# Side-chain swaps in a minibinder against a Pontibacter NlpE domain protein

The starting design was a helical minibinder of 63 residues that could not be placed reliably on its target, an NlpE N-terminal domain-containing protein from Pontibacter. All structures and effects described here were predicted by a structural model and remain unverified by experiment.

Target sequence, possibly a single domain of the protein: MQILFILWMTLLPFLDTPTIAAAPTSVSSTGKNFCQIYGAVYLERDPLYKNTASYLVFLDEEEAFADMVVYRENNKLFADKEGIWYITPNRAFADHILYVTDKRNLADITVHFTDVRSSATCREQ

Starting binder: GYPPEFQEILEQLLEYREYRREEQGASPEVDAATTAKAVAYLYKYFRNNPQYLAEFLRIVAAQ

## The faces of helices 1 and 2

The first mutant changed binder leucine 42 to tyrosine and was expected to bind far more tightly than the start. The binder now took a defined position, with Tyr42 of helix 2 lying against target Lys76 and Phe93. An aromatic ring probably covered the lysine's hydrocarbon stem and the phenylalanine ring better than leucine could. This swap was carried forward.

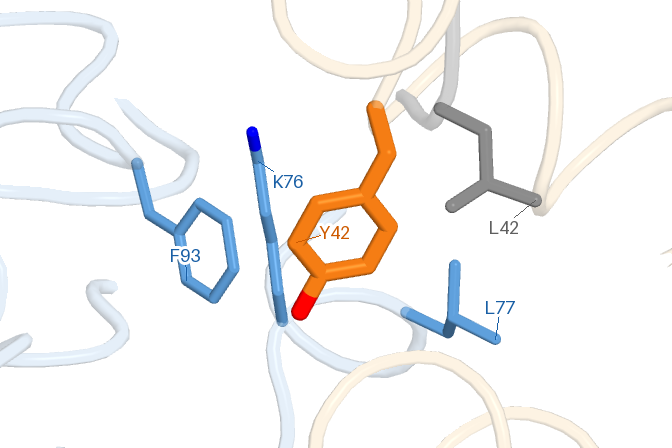
Leucine 42 to tyrosine near target Lys76, Leu77 and Phe93, with the old side chain gray, the new one orange and target residues blue. The close-ups each come from a single predicted structure, whose polar contacts are dashed; the text follows the consensus of the predictions, so the two can differ.

Swapping glutamate 8 to isoleucine, tyrosine 16 to phenylalanine and tyrosine 41 to valine raised predicted affinity. Ile8 gave up the glutamate's hydrogen bond to target Tyr86 but stayed against target Phe93. Phe16 kept its contacts with target Leu77 and Phe78, and Val41 still touched target Lys76 and Leu77, retaining a backbone hydrogen bond to the lysine. Binder Tyr45 lost contact with target Phe93. These contacts did not explain the gain, and no single swap could be credited. All three were retained in the best design so far.

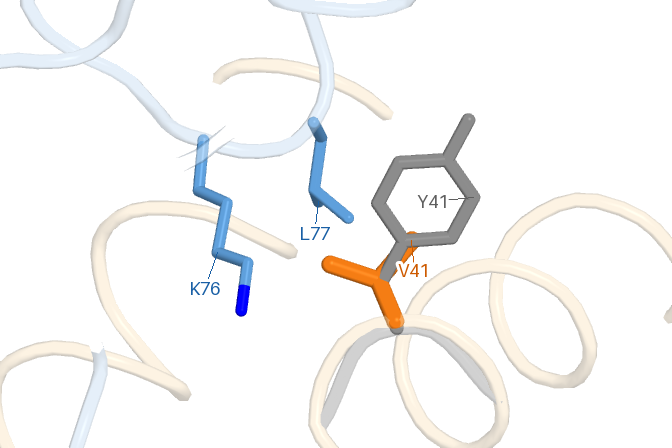
Tyrosine 41 to valine beside target Lys76 and Leu77.

For glutamine 12 to methionine, glutamate 15 to aspartate and phenylalanine 16 to methionine, the prediction was greatly reduced binding. Binder Gln12 had hydrogen-bonded to target Tyr86 and the backbone of target Lys76, while binder Glu15 had bonded to target Asn75 and touched target Phe78. The mutant had no dependable placement. Methionine's inability to replace the glutamine's bonds may have contributed, although the swaps could not be separated. None was kept.

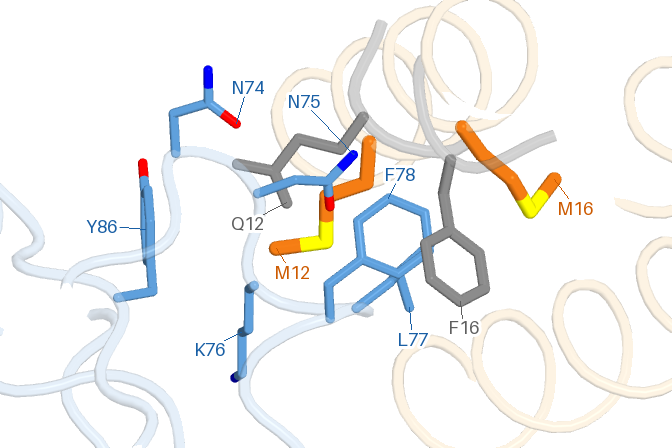
Glutamine 12 and phenylalanine 16, each changed to methionine, near target Asn75, Lys76, Leu77, Phe78 and Tyr86.

A mutant combining isoleucine 9 to valine, phenylalanine 16 to threonine and valine 41 to serine was expected to bind far more weakly than the best design so far. Val9 only grazed target Phe93, and Ser41 no longer nestled against target Lys76 and Leu77. Thr16 and Ser41 added hydrogen bonds to target Asn75 and Lys76, respectively. Binder Tyr45 regained target Phe93, while binder Glu15 left target Phe78. The new bonds apparently could not compensate for smaller side chains on a largely hydrophobic surface, and the mutant was set aside.

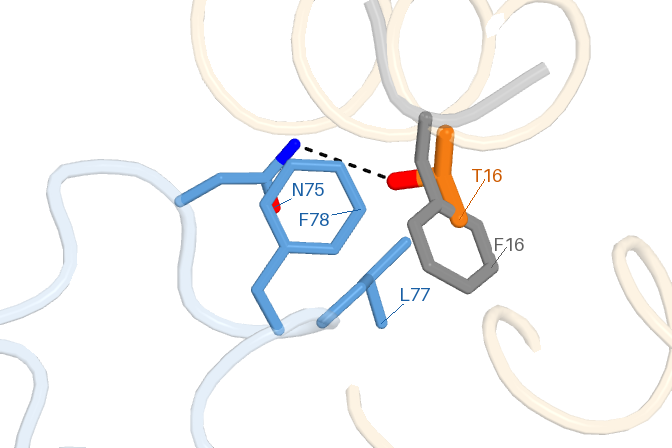
Phenylalanine 16 to threonine beside target Asn75, Leu77 and Phe78.

## Helix 1 and the periphery of the interface

Changing arginine 47 to isoleucine left predicted affinity about the same. Neither side chain at this helix 2 position made lasting contact with the target, which may explain why removing a charge mattered so little. Arg47 stayed.

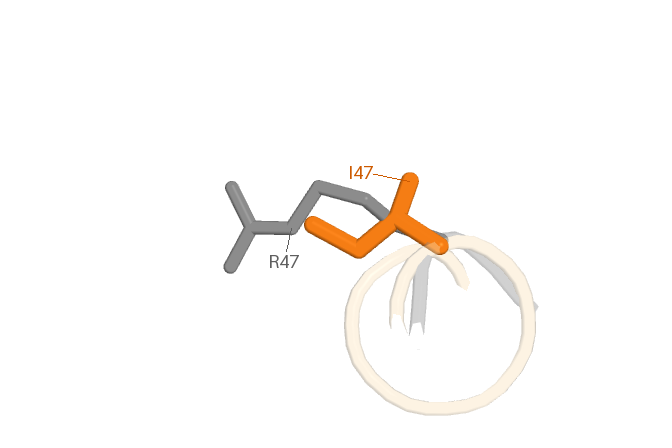
Arginine 47 to isoleucine, with no target residue near enough to be drawn.

For phenylalanine 16 to tyrosine alone, the prediction was essentially unchanged binding. Both rings rested on target Leu77 and Phe78, so the hydroxyl seemed immaterial. This reversal suggested that the earlier three-swap gain had come from position 8, position 41 or both. Phe16 was retained.

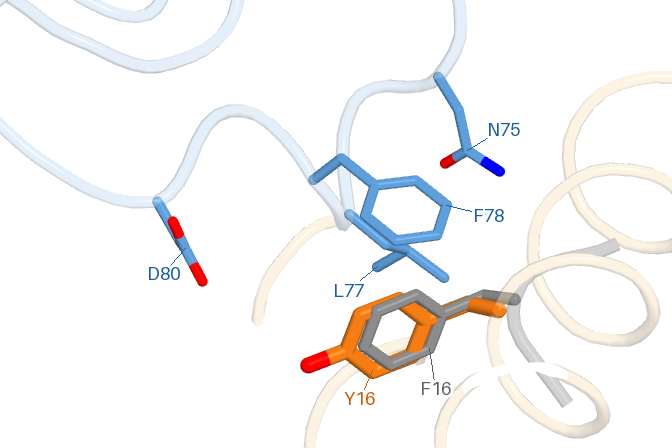
Phenylalanine 16 to tyrosine near target Asn75, Leu77, Phe78 and Asp80.

With glutamine 12 to asparagine, glutamate 15 to aspartate and phenylalanine 16 to tyrosine, the binder was expected to hold the target much more weakly. Asn12 kept its contacts with target Asn75 but lost the hydrogen bonds to target Lys76 and Tyr86. Asp15 scarcely reached target Asn75 and no longer met target Phe78, though binder Tyr42 gained contact with target Leu77. Since Tyr16 alone had been neutral, the likely cause was shortening one or both polar side chains by a methylene group, which preserves chemistry but reduces reach. The swaps were dropped.

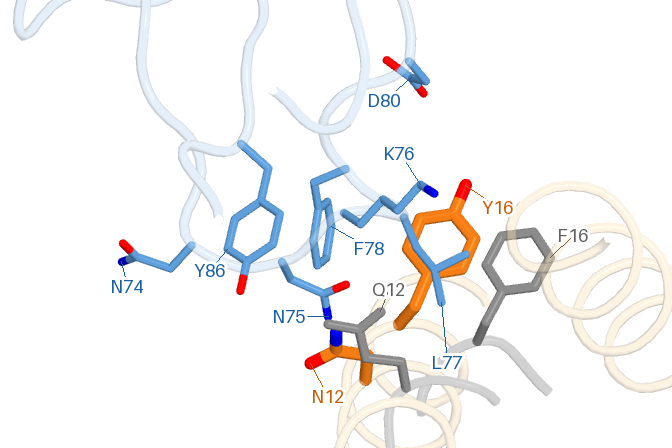
Glutamine 12 to asparagine and phenylalanine 16 to tyrosine near target Asn75, Lys76, Leu77, Phe78 and Tyr86.

Swapping isoleucine 8 to leucine kept computed affinity roughly level. Either isomer lay against target Phe93, suggesting that branching mattered little here. Binder Tyr45 also returned to that ring without evident benefit, and Ile8 remained.

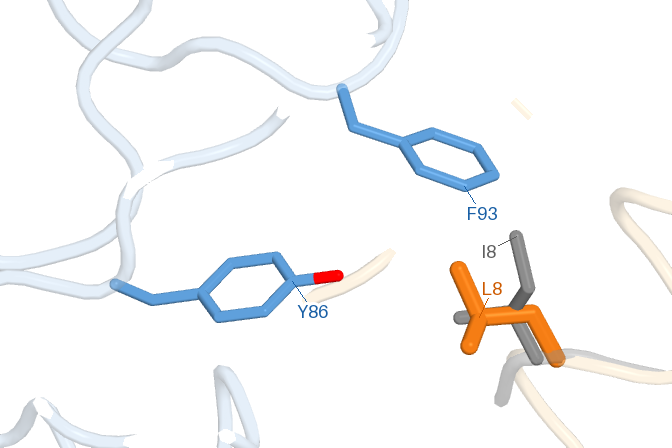
Isoleucine 8 to leucine beside target Tyr86 and Phe93.

For leucine 57 to tryptophan, in helix 3, the model indicated little effect on binding. Neither residue engaged the target steadily. The binder shifted, and its Lys37 lost contact with target Leu77 and a salt bridge to target Asp80, which implied that these interactions were dispensable. The swap was not adopted.

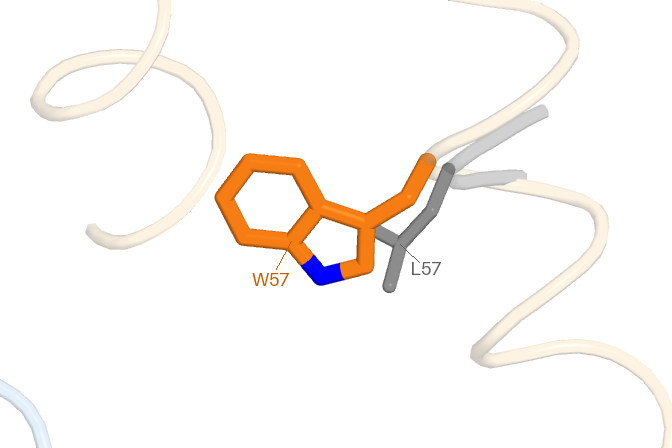
Leucine 57 to tryptophan, with no target residue close enough to show.

## Binder positions 12, 42 and their surroundings

The glutamine 12 to threonine mutant was expected to bind far more weakly than the best design so far. Gln12 had linked target Asn75, Lys76 and Tyr86, whereas with Thr12 the binder could not be positioned with any certainty. This single swap isolated the importance of the glutamine, whose partners a short, branched side chain probably could not span. Gln12 was kept.

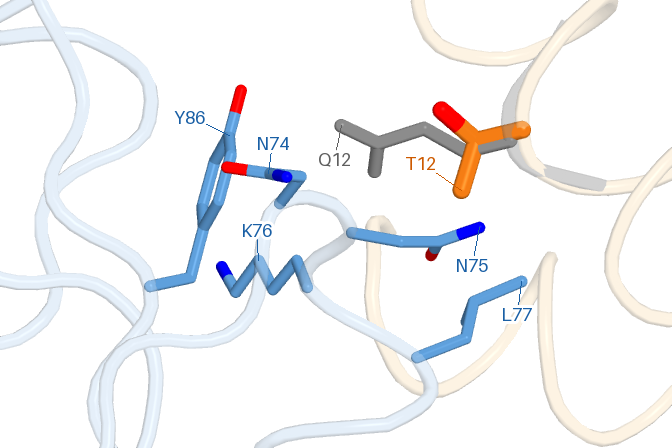
Glutamine 12 to threonine near target Asn75, Lys76 and Tyr86, with the mutant laid onto the earlier design's pose.

Changing tyrosine 42 to isoleucine sharply lowered predicted affinity. Without the ring against target Lys76 and Phe93, the binder again lacked a defined position. Isoleucine thus resembled the original leucine, suggesting that hydrophobicity alone was insufficient and that tyrosine's size or flat shape mattered. Tyr42 stayed.

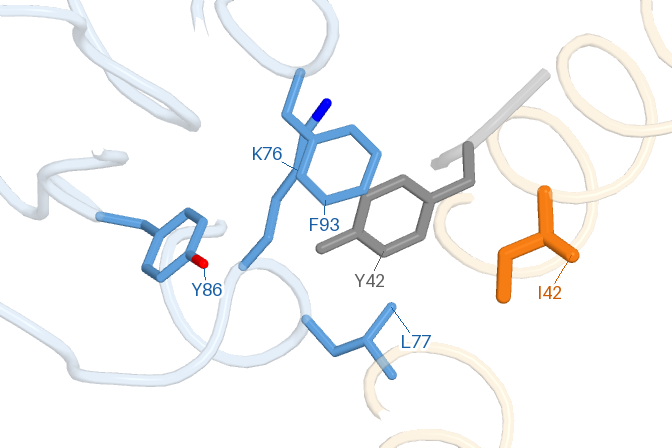
Tyrosine 42 to isoleucine near target Lys76, Leu77, Tyr86 and Phe93, with the mutant laid onto the earlier design's pose.

For phenylalanine 16 to tyrosine, tyrosine 19 to glutamine and lysine 44 to isoleucine, the prediction was about equal binding. Although the binder moved, Tyr16 still covered target Leu77 and Phe78, and Gln19 preserved the contact with target Phe78. Ile44 lost the lysine's marginal touch on target Ala94. Position 19 therefore appeared not to require a ring. The best design so far was unchanged.

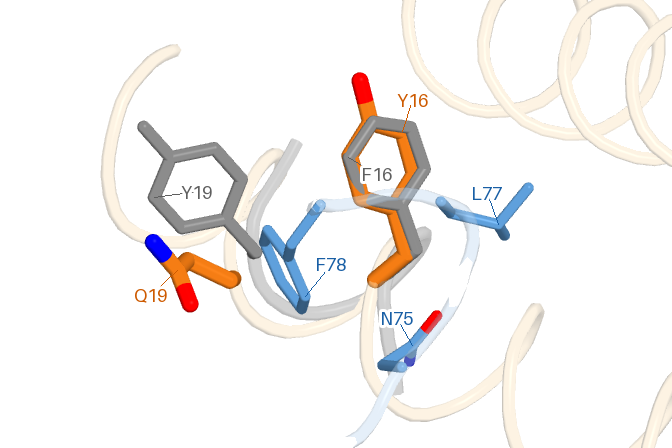
Phenylalanine 16 to tyrosine and tyrosine 19 to glutamine beside target Asn75, Leu77 and Phe78.

A mutant carrying glutamine 12 to leucine, leucine 13 to phenylalanine and valine 39 to leucine was expected to bind much less tightly. It could not be placed reliably and was discarded. Binder Leu13 had only brushed target Leu77, and binder Val39 had made no stable contact. Losing the hydrogen bonds of Gln12 was thus the simplest explanation, though added bulk at the other positions could have contributed.

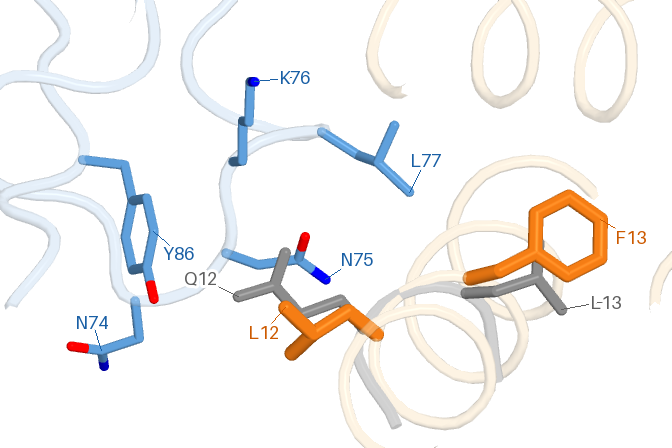
Glutamine 12 to leucine and leucine 13 to phenylalanine near target Asn75, Lys76, Leu77 and Tyr86.

Together, phenylalanine 16 to methionine, alanine 36 to tyrosine and alanine 38 to valine greatly lowered modelled affinity. Met16 still met target Leu77 and Phe78, Val38 still met target Leu77, and Tyr36 found no steady partner. The binder shifted, its Tyr45 reaching target Phe93 and its Lys37 losing bonds to target Leu77 and Asp80. Those bonds had been lost before at little cost, so the contacts gave no clear explanation. The missing ring at position 16 or crowding at position 38 may have been responsible. None of the swaps was kept.

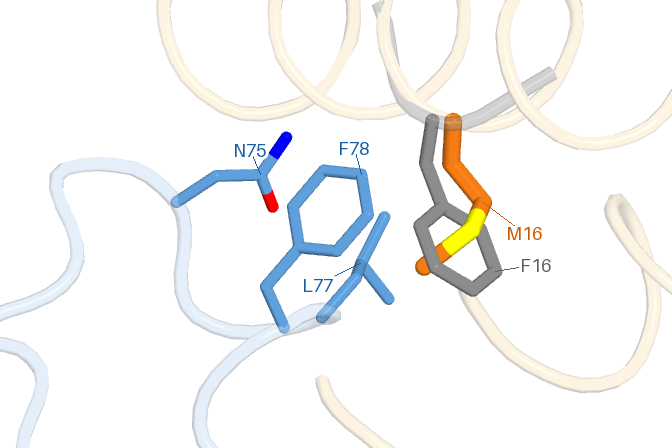
Phenylalanine 16 to methionine beside target Asn75, Leu77 and Phe78.

## Outlying positions and the target's Leu77–Phe78 patch

For leucine 53 to tryptophan, the prediction was little change in binding. This helix 3 position had no persistent target contact with either residue, so the larger ring presumably added no useful surface. Leu53 remained.

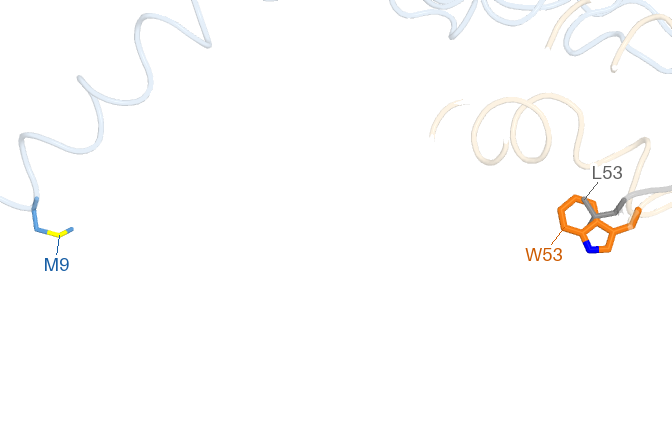
Leucine 53 to tryptophan, shown with target Met9.

The phenylalanine 16 to glutamine mutant was expected to bind far more weakly than the best design so far. The ring had covered target Leu77 and Phe78, and replacing it left the binder without a convincing placement. Since tyrosine had been tolerated, a flexible amide seemed a poor substitute for a broad aromatic face on this hydrophobic patch. The swap was rejected.

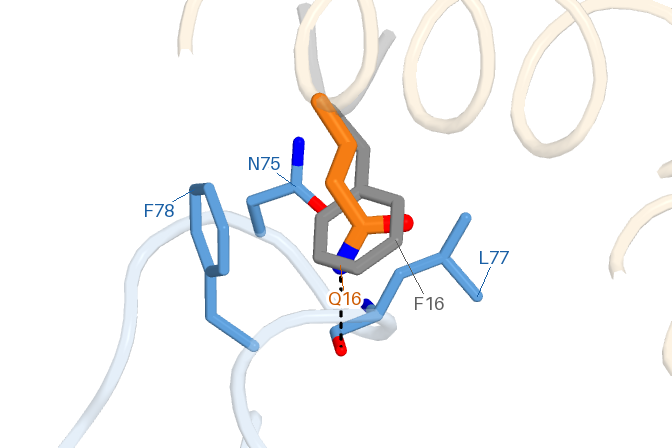
Phenylalanine 16 to glutamine near target Asn75, Leu77 and Phe78.

Swapping arginine 47 to lysine left computed affinity much as it was. The binder's position changed, but neither residue held a target contact, consistent with the earlier tolerance of isoleucine here. Arg47 was again retained.

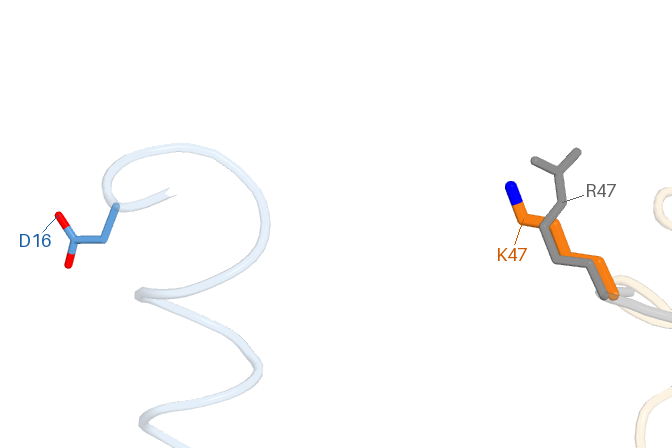
Arginine 47 to lysine, shown with target Asp16.

For proline 50 to alanine, in helix 3, the model indicated no appreciable effect on binding. Neither residue touched the target consistently. Binder Lys37 lost its contacts with target Leu77, once more at no apparent cost. The swap was not carried forward.

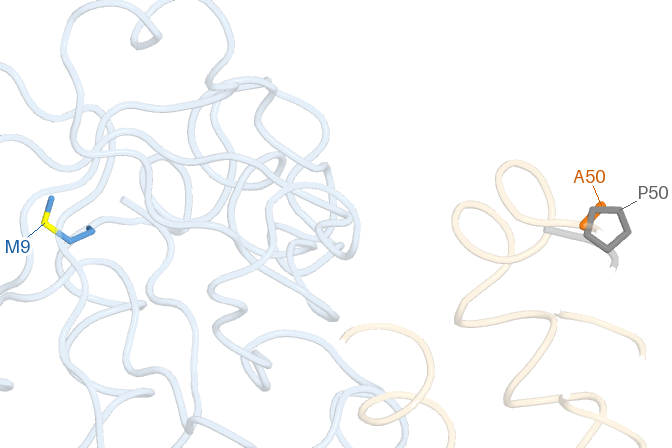
Proline 50 to alanine, shown with target Met9.

## The interface as a whole

The best design overall was the second mutant, which carried Ile8, Phe16, Val41 and Tyr42. It had a confidently modelled interface and was predicted to bind far better than the start.

Final binder: GYPPEFQIILEQLLEFREYRREEQGASPEVDAATTAKAVAVYYKYFRNNPQYLAEFLRIVAAQ

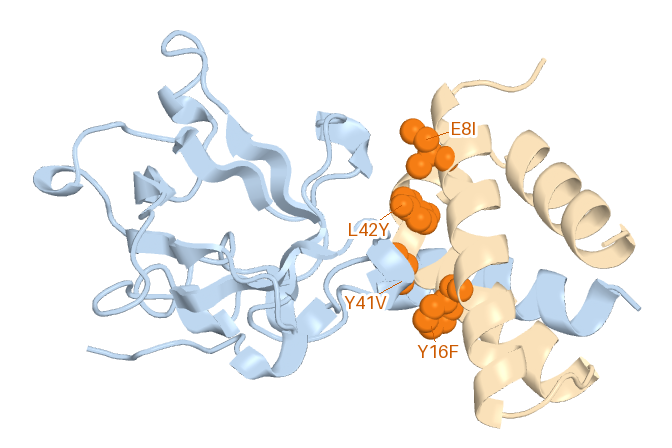
The final complex, with the target pale blue, the binder pale orange and the side chains that differ from the start as orange spheres.

The predictions favored a binder that set helices 1 and 2 against target residues Asn75 to Phe78, Tyr86 and Phe93. Single swaps supported three preferences most clearly: glutamine at position 12 to hydrogen-bond with target Tyr86 and the target Lys76 backbone, phenylalanine or tyrosine at 16 to cover target Leu77 and Phe78, and tyrosine at 42 against target Lys76 and Phe93.

Around these, binder Glu5 bonded to target Asn90 and joined binder Ile8 and Ile9 on target Phe93, with leucine serving about equally at position 8. Binder Ile9, Glu15, Ala38 and Val41 were supported only by combined swaps. The predictions argued against shorter or nonpolar residues at position 12, loss of the ring at 16 or 42, and probably against trading hydrophobic packing for small polar side chains. Swaps at positions 19, 44, 47, 50, 53 and 57 were tolerated but brought no predicted gain.